Side-chain replacements in an antibody Fv against a DUF1659 protein

The target was a DUF1659 domain-containing protein from Bacillota: MKTVEKVKLKVSFTINDGEKNVNKSKTYSSINSSASDENLKKAGDAVLTLIEGNNKNVYRIEEAILD

The starting Fv, with VH and VL each numbered sequentially, was: VH: QVQLVQSGAEVKKPGASVKLSCKASGFIFEMFEYSWVRQAPGQGLEWMGEILPLAGIANYAQKFQGRVTITADTSTSTAYMELSSLRSEDTAVYYCARIDRVRRRRKRVYVLFTFESWGQGTLVTVSS VL: DIQMTQSPSSLSASVGDKVTITCHASQGIVNTLAWYQQKPGKAPKPLIYADDRLASGVPSRFSGGGSGADYTLTISSLQPEDFATYYCQQDNDETYTFGQGTKVEIK

All structures and binding changes described here were predicted by computation, not observed in experiments.

1. The replacement VH E50W, in CDR-H2, was predicted to bind far worse than the starting design, which remained the parent. Glu50 had formed a salt bridge with Lys26 on a target strand, whereas the tryptophan lay against target Tyr28. VH Glu33 took up a bridge to Lys26, but VH Asn59 lost its packing with target Tyr28, and VH Tyr60 with target Ser30. The bulky, neutral ring probably both removed a favorable charge and disturbed its neighbors.

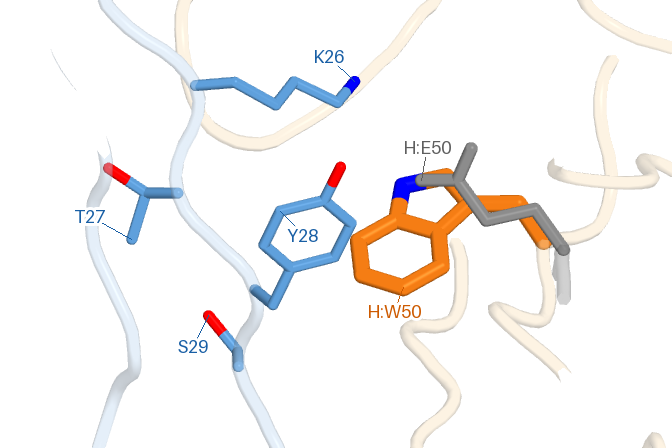
VH E50W is shown with the old side chain in gray, the new one in orange, and target Lys26, Thr27, Tyr28 and Ser29 in blue. Each close-up shows one of several predicted models, with close polar atoms joined by dashes; only those that persist from model to model count as bonds in the text.

2. With VL E94H, in CDR-L3, predicted affinity decreased, and the parent was kept. Glu94 had paired with target Lys8, hydrogen-bonded to Ser29 and rested against Thr27 and Ser29. Histidine retained only the Thr27 contact. Several VH contacts also rearranged, with Arg103 replacing Arg104 as the partner of target Glu52. The simplest reading was that a largely neutral ring could not substitute for a carboxylate beside a lysine.

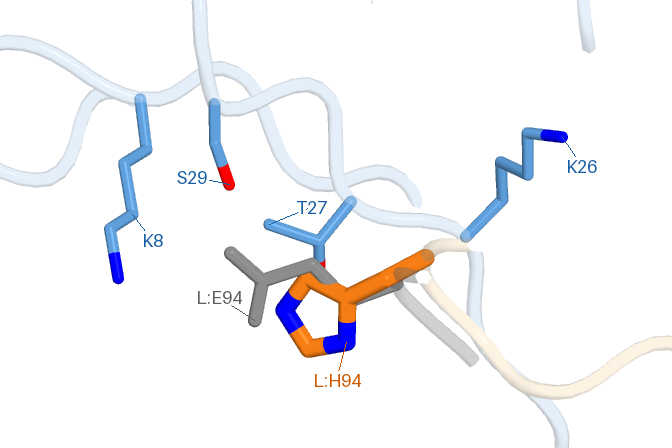
VL E94H is shown with target Lys8, Lys26, Thr27 and Ser29.

3. VL E94R, at the same position, was expected to hurt binding severely and was discarded. The complex could not be modelled with confidence, so no new contacts could be assigned. Arginine presumably brought a positive charge toward target Lys8, where glutamate had supplied a negative one. Together with the histidine result, this suggested that removing the acid was costly and reversing its charge more so.

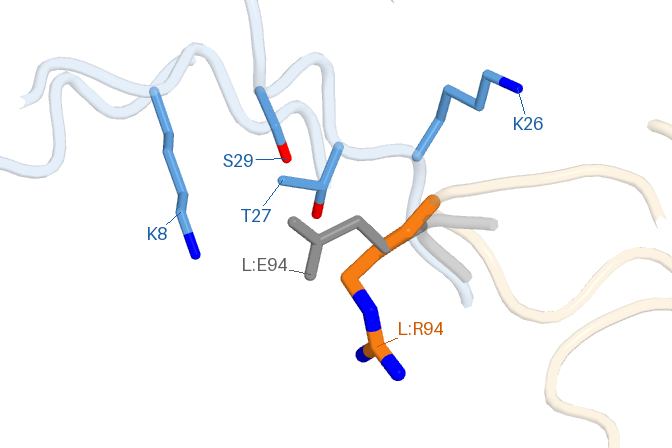
VL E94R is shown with target Lys8, Lys26, Thr27 and Ser29.

4. VL D93W lowered predicted affinity and was not retained. Asp93 had lain against target Ser25 and Lys26, with its backbone hydrogen-bonded to that of Thr27. Tryptophan only grazed Lys26, and the Fv shifted on the target, losing the bridge from VH Arg104 to target Glu52 among other contacts. The indole was probably too large to let CDR-L3 stay close to the strand.

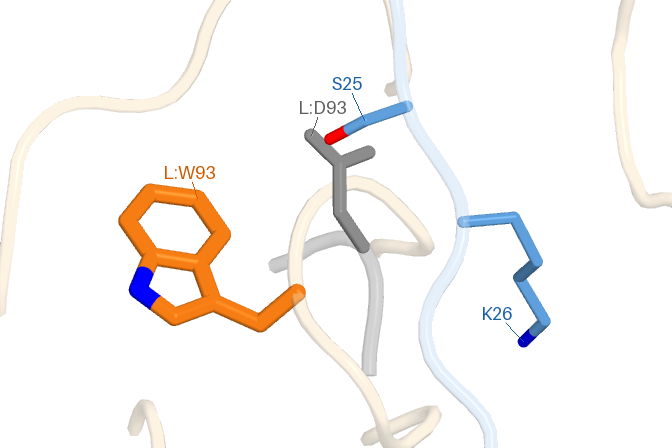
VL D93W appears beside target Ser25 and Lys26.

5. VH K107M, in CDR-H3, left predicted binding about the same, so the parent stood. Neither lysine nor methionine made a lasting contact with the target, although neighboring VH Arg108 came to rest against target Gly18. Exchanging a charged side chain for a nonpolar one seemed to matter little at a position outside the contact surface.

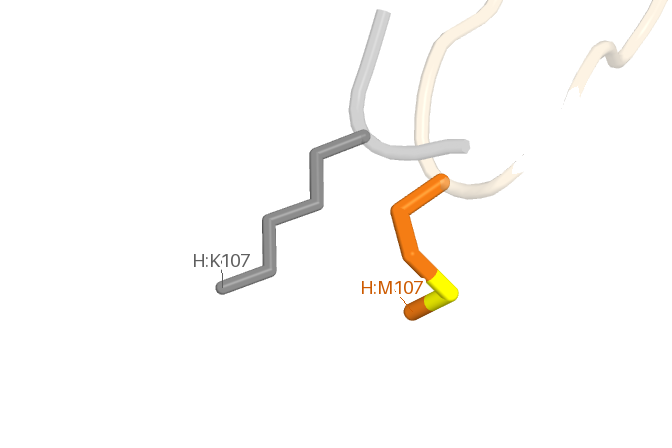
VH K107M is shown with the old binder laid onto the new pose and no target residue near enough to draw.

6. VH R108E was expected neither to help nor to hurt appreciably, and it was set aside. Arginine had only brushed Asp17 in a target loop, and glutamate made similarly faint contact with Asp17 and Gly18. An acid near an aspartate might ordinarily be unfavorable, but these side chains were probably too loosely associated for the charge reversal to count.

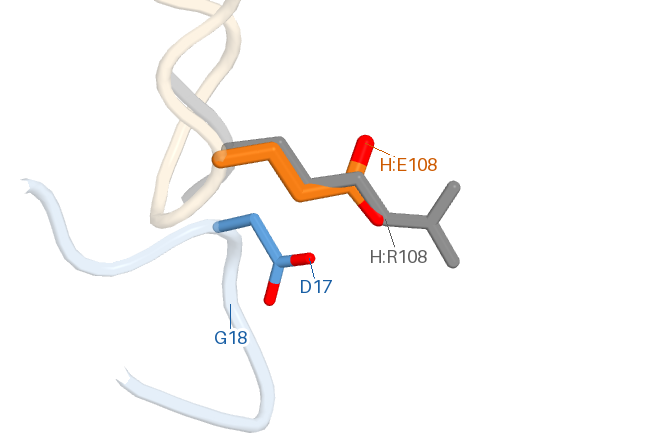
VH R108E appears with target Asp17 and Gly18.

7. The variant carrying VH I57L, in CDR-H2, was predicted to bind better and became the parent. Isoleucine had contacted target Tyr28, and leucine kept that contact while also reaching target Leu9. The two side chains have the same formula, but leucine branches one carbon farther from the backbone, a shape that apparently suited this hydrophobic patch. A salt bridge from VH Glu33 to target Lys26 also appeared.

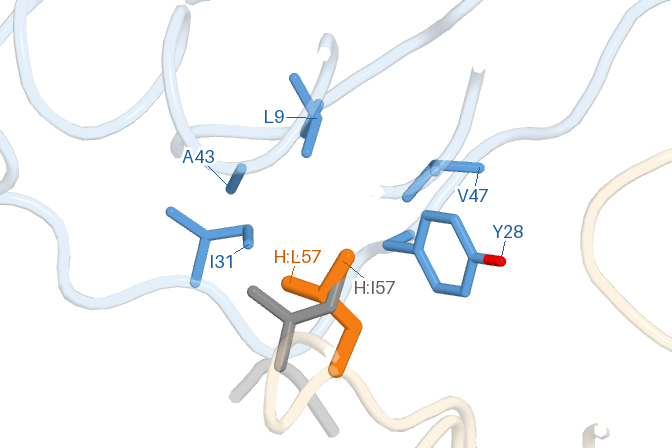
VH I57L is shown among target Leu9, Tyr28, Ile31, Ala43 and Val47.

8. Predicted affinity was essentially unchanged by VH R108G, which was not adopted. In this parent Arg108 had no persistent partner, and glycine merely skirted target Asn16, Asp17 and Gly18. The bridge from VH Glu33 to target Lys26 disappeared without evident cost, suggesting that the gain in step 7 owed more to the fit of the leucine.

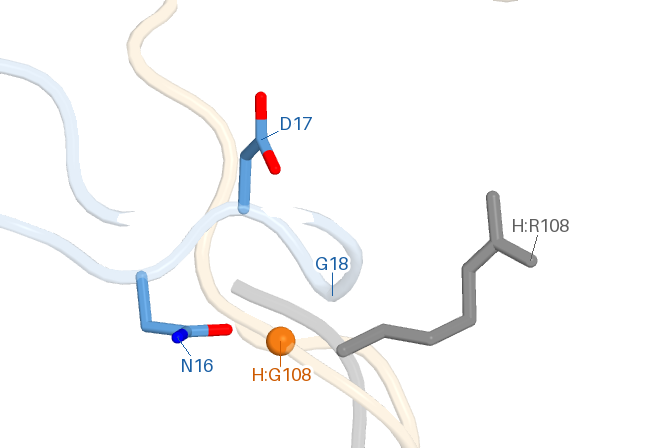
VH R108G is shown near target Asn16, Asp17 and Gly18.

9. VH A58K increased predicted affinity and was carried forward alongside I57L. Alanine had hydrogen-bonded through its backbone to both the backbone and the side chain of target Ser30. Lysine kept only the bond between backbones. Elsewhere, VH Val109 gained contact with target Glu52, while VH Glu33 lost its bridge to target Lys26. The lysine side chain found no partner, and the contacts did not explain the improvement.

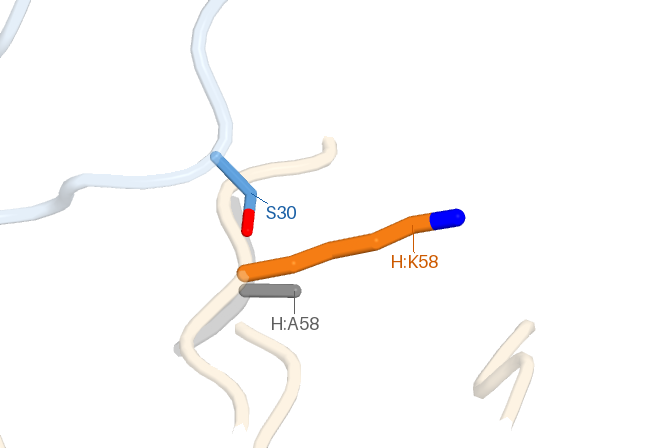
VH A58K appears beside target Ser30.

10. With VH V109N, the Fv was predicted to bind about as well as the parent, which was kept. Valine had touched target Ile15 and Glu52, whereas asparagine touched only Glu52. The nonpolar contact with Ile15 therefore seemed dispensable at this position, where a small polar amide served about equally well.

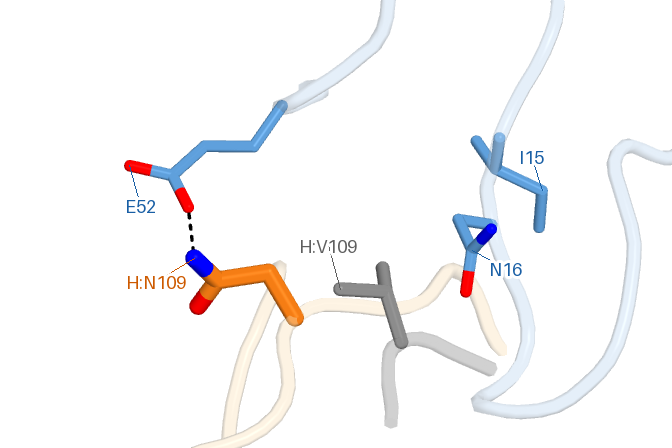
VH V109N is shown with target Ile15, Asn16 and Glu52.

11. VL D93E made no clear difference to predicted affinity and was not taken forward. Glutamate preserved the backbone pairing with target Thr27 and the hydrogen bond to Ser25, and it added a bond to the Ser25 backbone. It gave up the packing on Lys26 and the bond to the Thr27 side chain. Set beside step 4, this suggested that the position could accept a somewhat longer side chain, provided the loop stayed paired with the target strand.

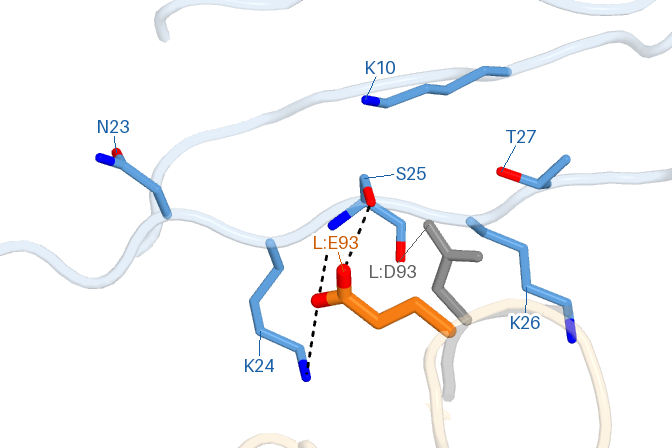
VL D93E is shown with target Lys24, Ser25, Lys26 and Thr27.

12. VH R108T was predicted to be roughly neutral for binding, and arginine stayed. In the current parent, Arg108 lay against target Asp17 and Glu19, with a hydrogen bond to the Asp17 backbone and a salt bridge to Glu19. Threonine retained only packing against Asp17. The lost polar interactions may have been worth little because water competes well for charged groups on loops.

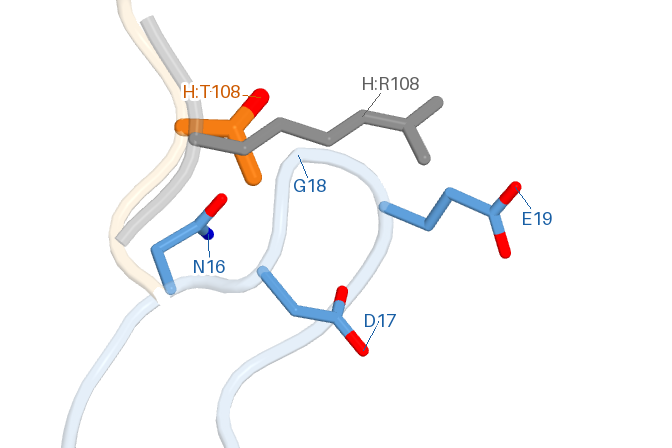
VH R108T appears with target Asn16, Asp17, Gly18 and Glu19.

13. After VH Y110A, predicted affinity held about steady, and the parent was unchanged. Tyrosine had made only glancing contact with target Ile15, and alanine made none that persisted. The contact between VH Val109 and target Glu52 was also lost. Despite its size, the aromatic ring appeared to contribute little to this interface.

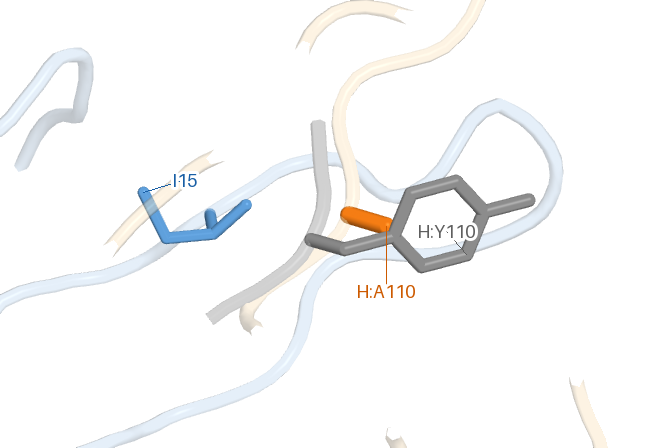
VH Y110A is shown with target Ile15.

14. VH L52F, in CDR-H2, was expected to have little effect on binding and was not kept. Leucine had rested on Leu50 of the target helix, while phenylalanine settled on Ala46 and Val47 of the same helix. VH Leu54 also lost contact with target Leu50. The larger side chain seemed to trade one hydrophobic contact for another without net benefit.

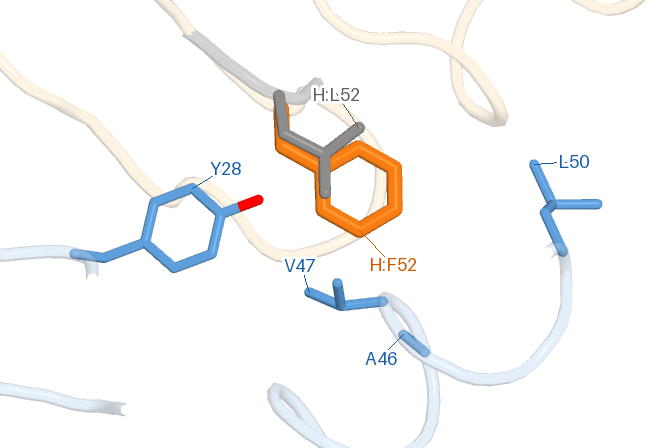
VH L52F is shown among target Tyr28, Ala46, Val47 and Leu50.

15. The VH L57S variant was predicted to bind worse, so leucine remained. In this parent Leu57 touched target Leu9, Tyr28 and Ala43, whereas serine touched Tyr28 and Ile31. The Fv shifted, and VH Met31 and Leu52 left target Leu50 for other partners. A small hydroxyl side chain probably could not fill the nonpolar space between strands and helix. As in step 7, the favored residue was the one that reached target Leu9.

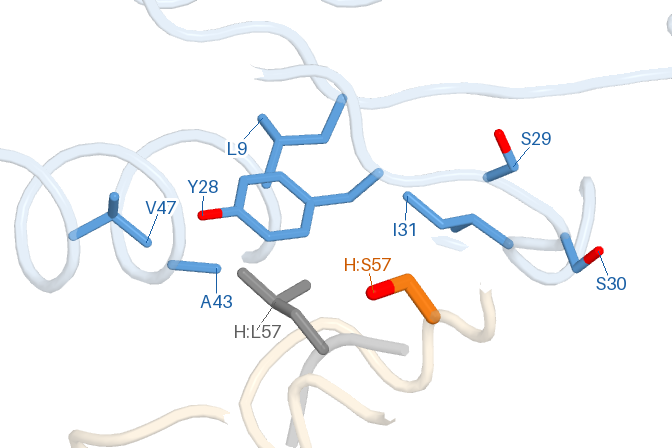
VH L57S is shown with target Leu9, Tyr28, Ile31 and Ala43.

16. VH K58R left predicted affinity much as it was, and lysine was retained. Both residues made the same backbone hydrogen bond to the backbone of target Ser30, and neither side chain engaged the target. The contact from VH Val109 to target Glu52 vanished again without apparent penalty, making it an unlikely explanation for step 9.

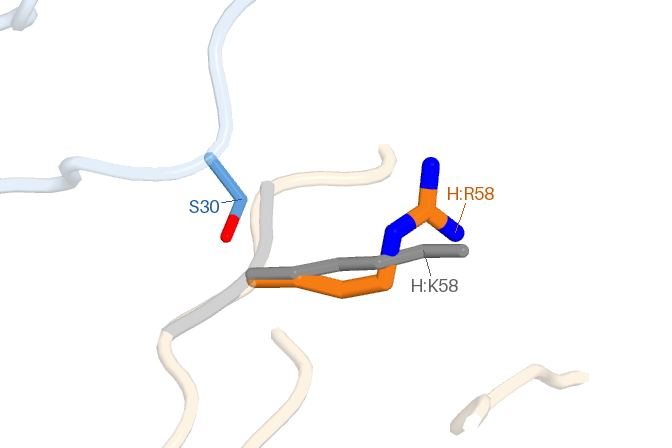
VH K58R appears beside target Ser30.

17. VH V102Q, in CDR-H3, was expected to help binding and was incorporated into the parent. Valine had simply rested against target Ile51. Glutamine kept that contact, extended to Glu52 and hydrogen-bonded to the backbone of Leu50 and Glu52. Its amide probably satisfied backbone groups left available where the helix gave way to a loop, which valine could not do. Other changes may have contributed, since VH Glu33 regained its bridge to target Lys26 and VH Tyr110 met target Asp17, although VL Asn31 lost a hydrogen bond to target Lys24.

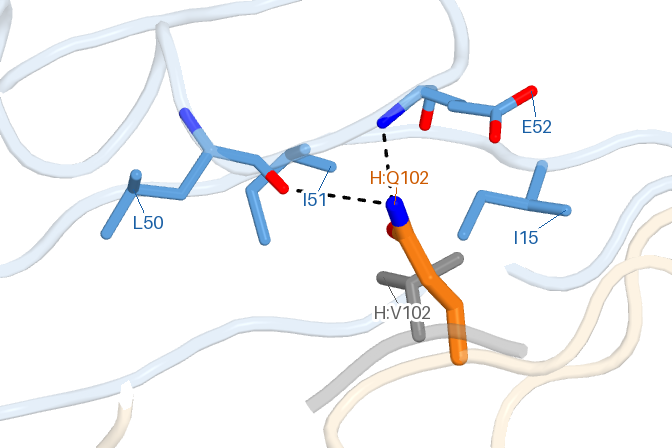
VH V102Q is shown with target Ile15, Leu50, Ile51 and Glu52.

18. VH R108G, now made in the parent containing Gln102, gave about the same predicted affinity and was not adopted. Arginine had lain against target Asp17 and Gly18 and formed a salt bridge with Glu19, while glycine only skimmed Asn16, Asp17 and Gly18. Unlike step 8, this step removed a side chain with definite contacts, strengthening the inference that they added little.

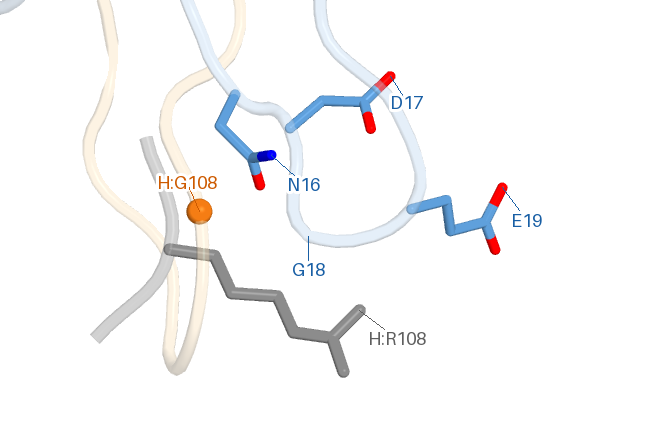
VH R108G is shown near target Asn16, Asp17, Gly18 and Glu19.

The best design combined VH I57L, A58K and V102Q with an unchanged VL. It was predicted to bind far better than the starting Fv, and its interface was modelled with confidence.

Its sequence was: VH: QVQLVQSGAEVKKPGASVKLSCKASGFIFEMFEYSWVRQAPGQGLEWMGEILPLAGLKNYAQKFQGRVTITADTSTSTAYMELSSLRSEDTAVYYCARIDRQRRRRKRVYVLFTFESWGQGTLVTVSS VL: DIQMTQSPSSLSASVGDKVTITCHASQGIVNTLAWYQQKPGKAPKPLIYADDRLASGVPSRFSGGGSGADYTLTISSLQPEDFATYYCQQDNDETYTFGQGTKVEIK

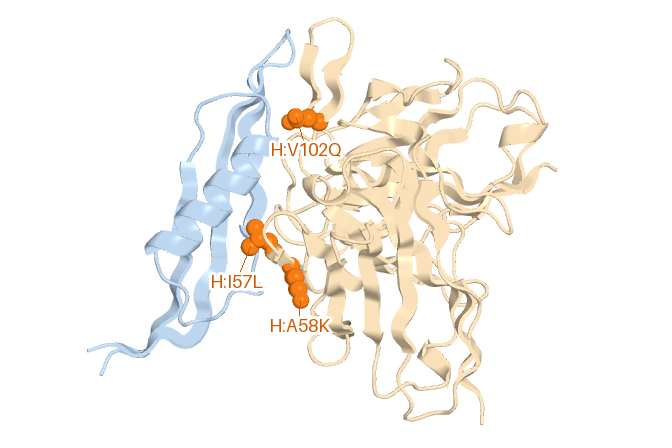
The whole final complex is shown with the target in pale blue, the binder in pale orange, and the side chains from VH I57L, A58K and V102Q as orange spheres.

Overall, the predictions favored acidic side chains opposite the lysines of the target strands, notably VH Glu50 facing Lys26 and VL Glu94 facing Lys8. At VL position 93, either aspartate or glutamate maintained the backbone pairing with target Thr27. The replacements to avoid were tryptophan at VH 50 or VL 93, and histidine or especially arginine at VL 94.

Against the nonpolar part of the target, the predictions favored leucine at VH 57, reaching target Leu9 and Tyr28, over either isoleucine or serine. VH Met31, Leu52 and Leu54 covered the helix around target Leu50, with phenylalanine tolerated at VH 52. At the end of that helix, glutamine at VH 102 was preferred to valine, probably because it could bond to the target backbone. A long basic residue was favored at VH 58, for reasons the contacts left unclear. VH positions 107 to 110 tolerated every replacement tried, so predicted affinity appeared to depend more on matched charges along the strands, a well-fitted leucine in the hydrophobic patch and a hydrogen-bonding amide at the end of the helix.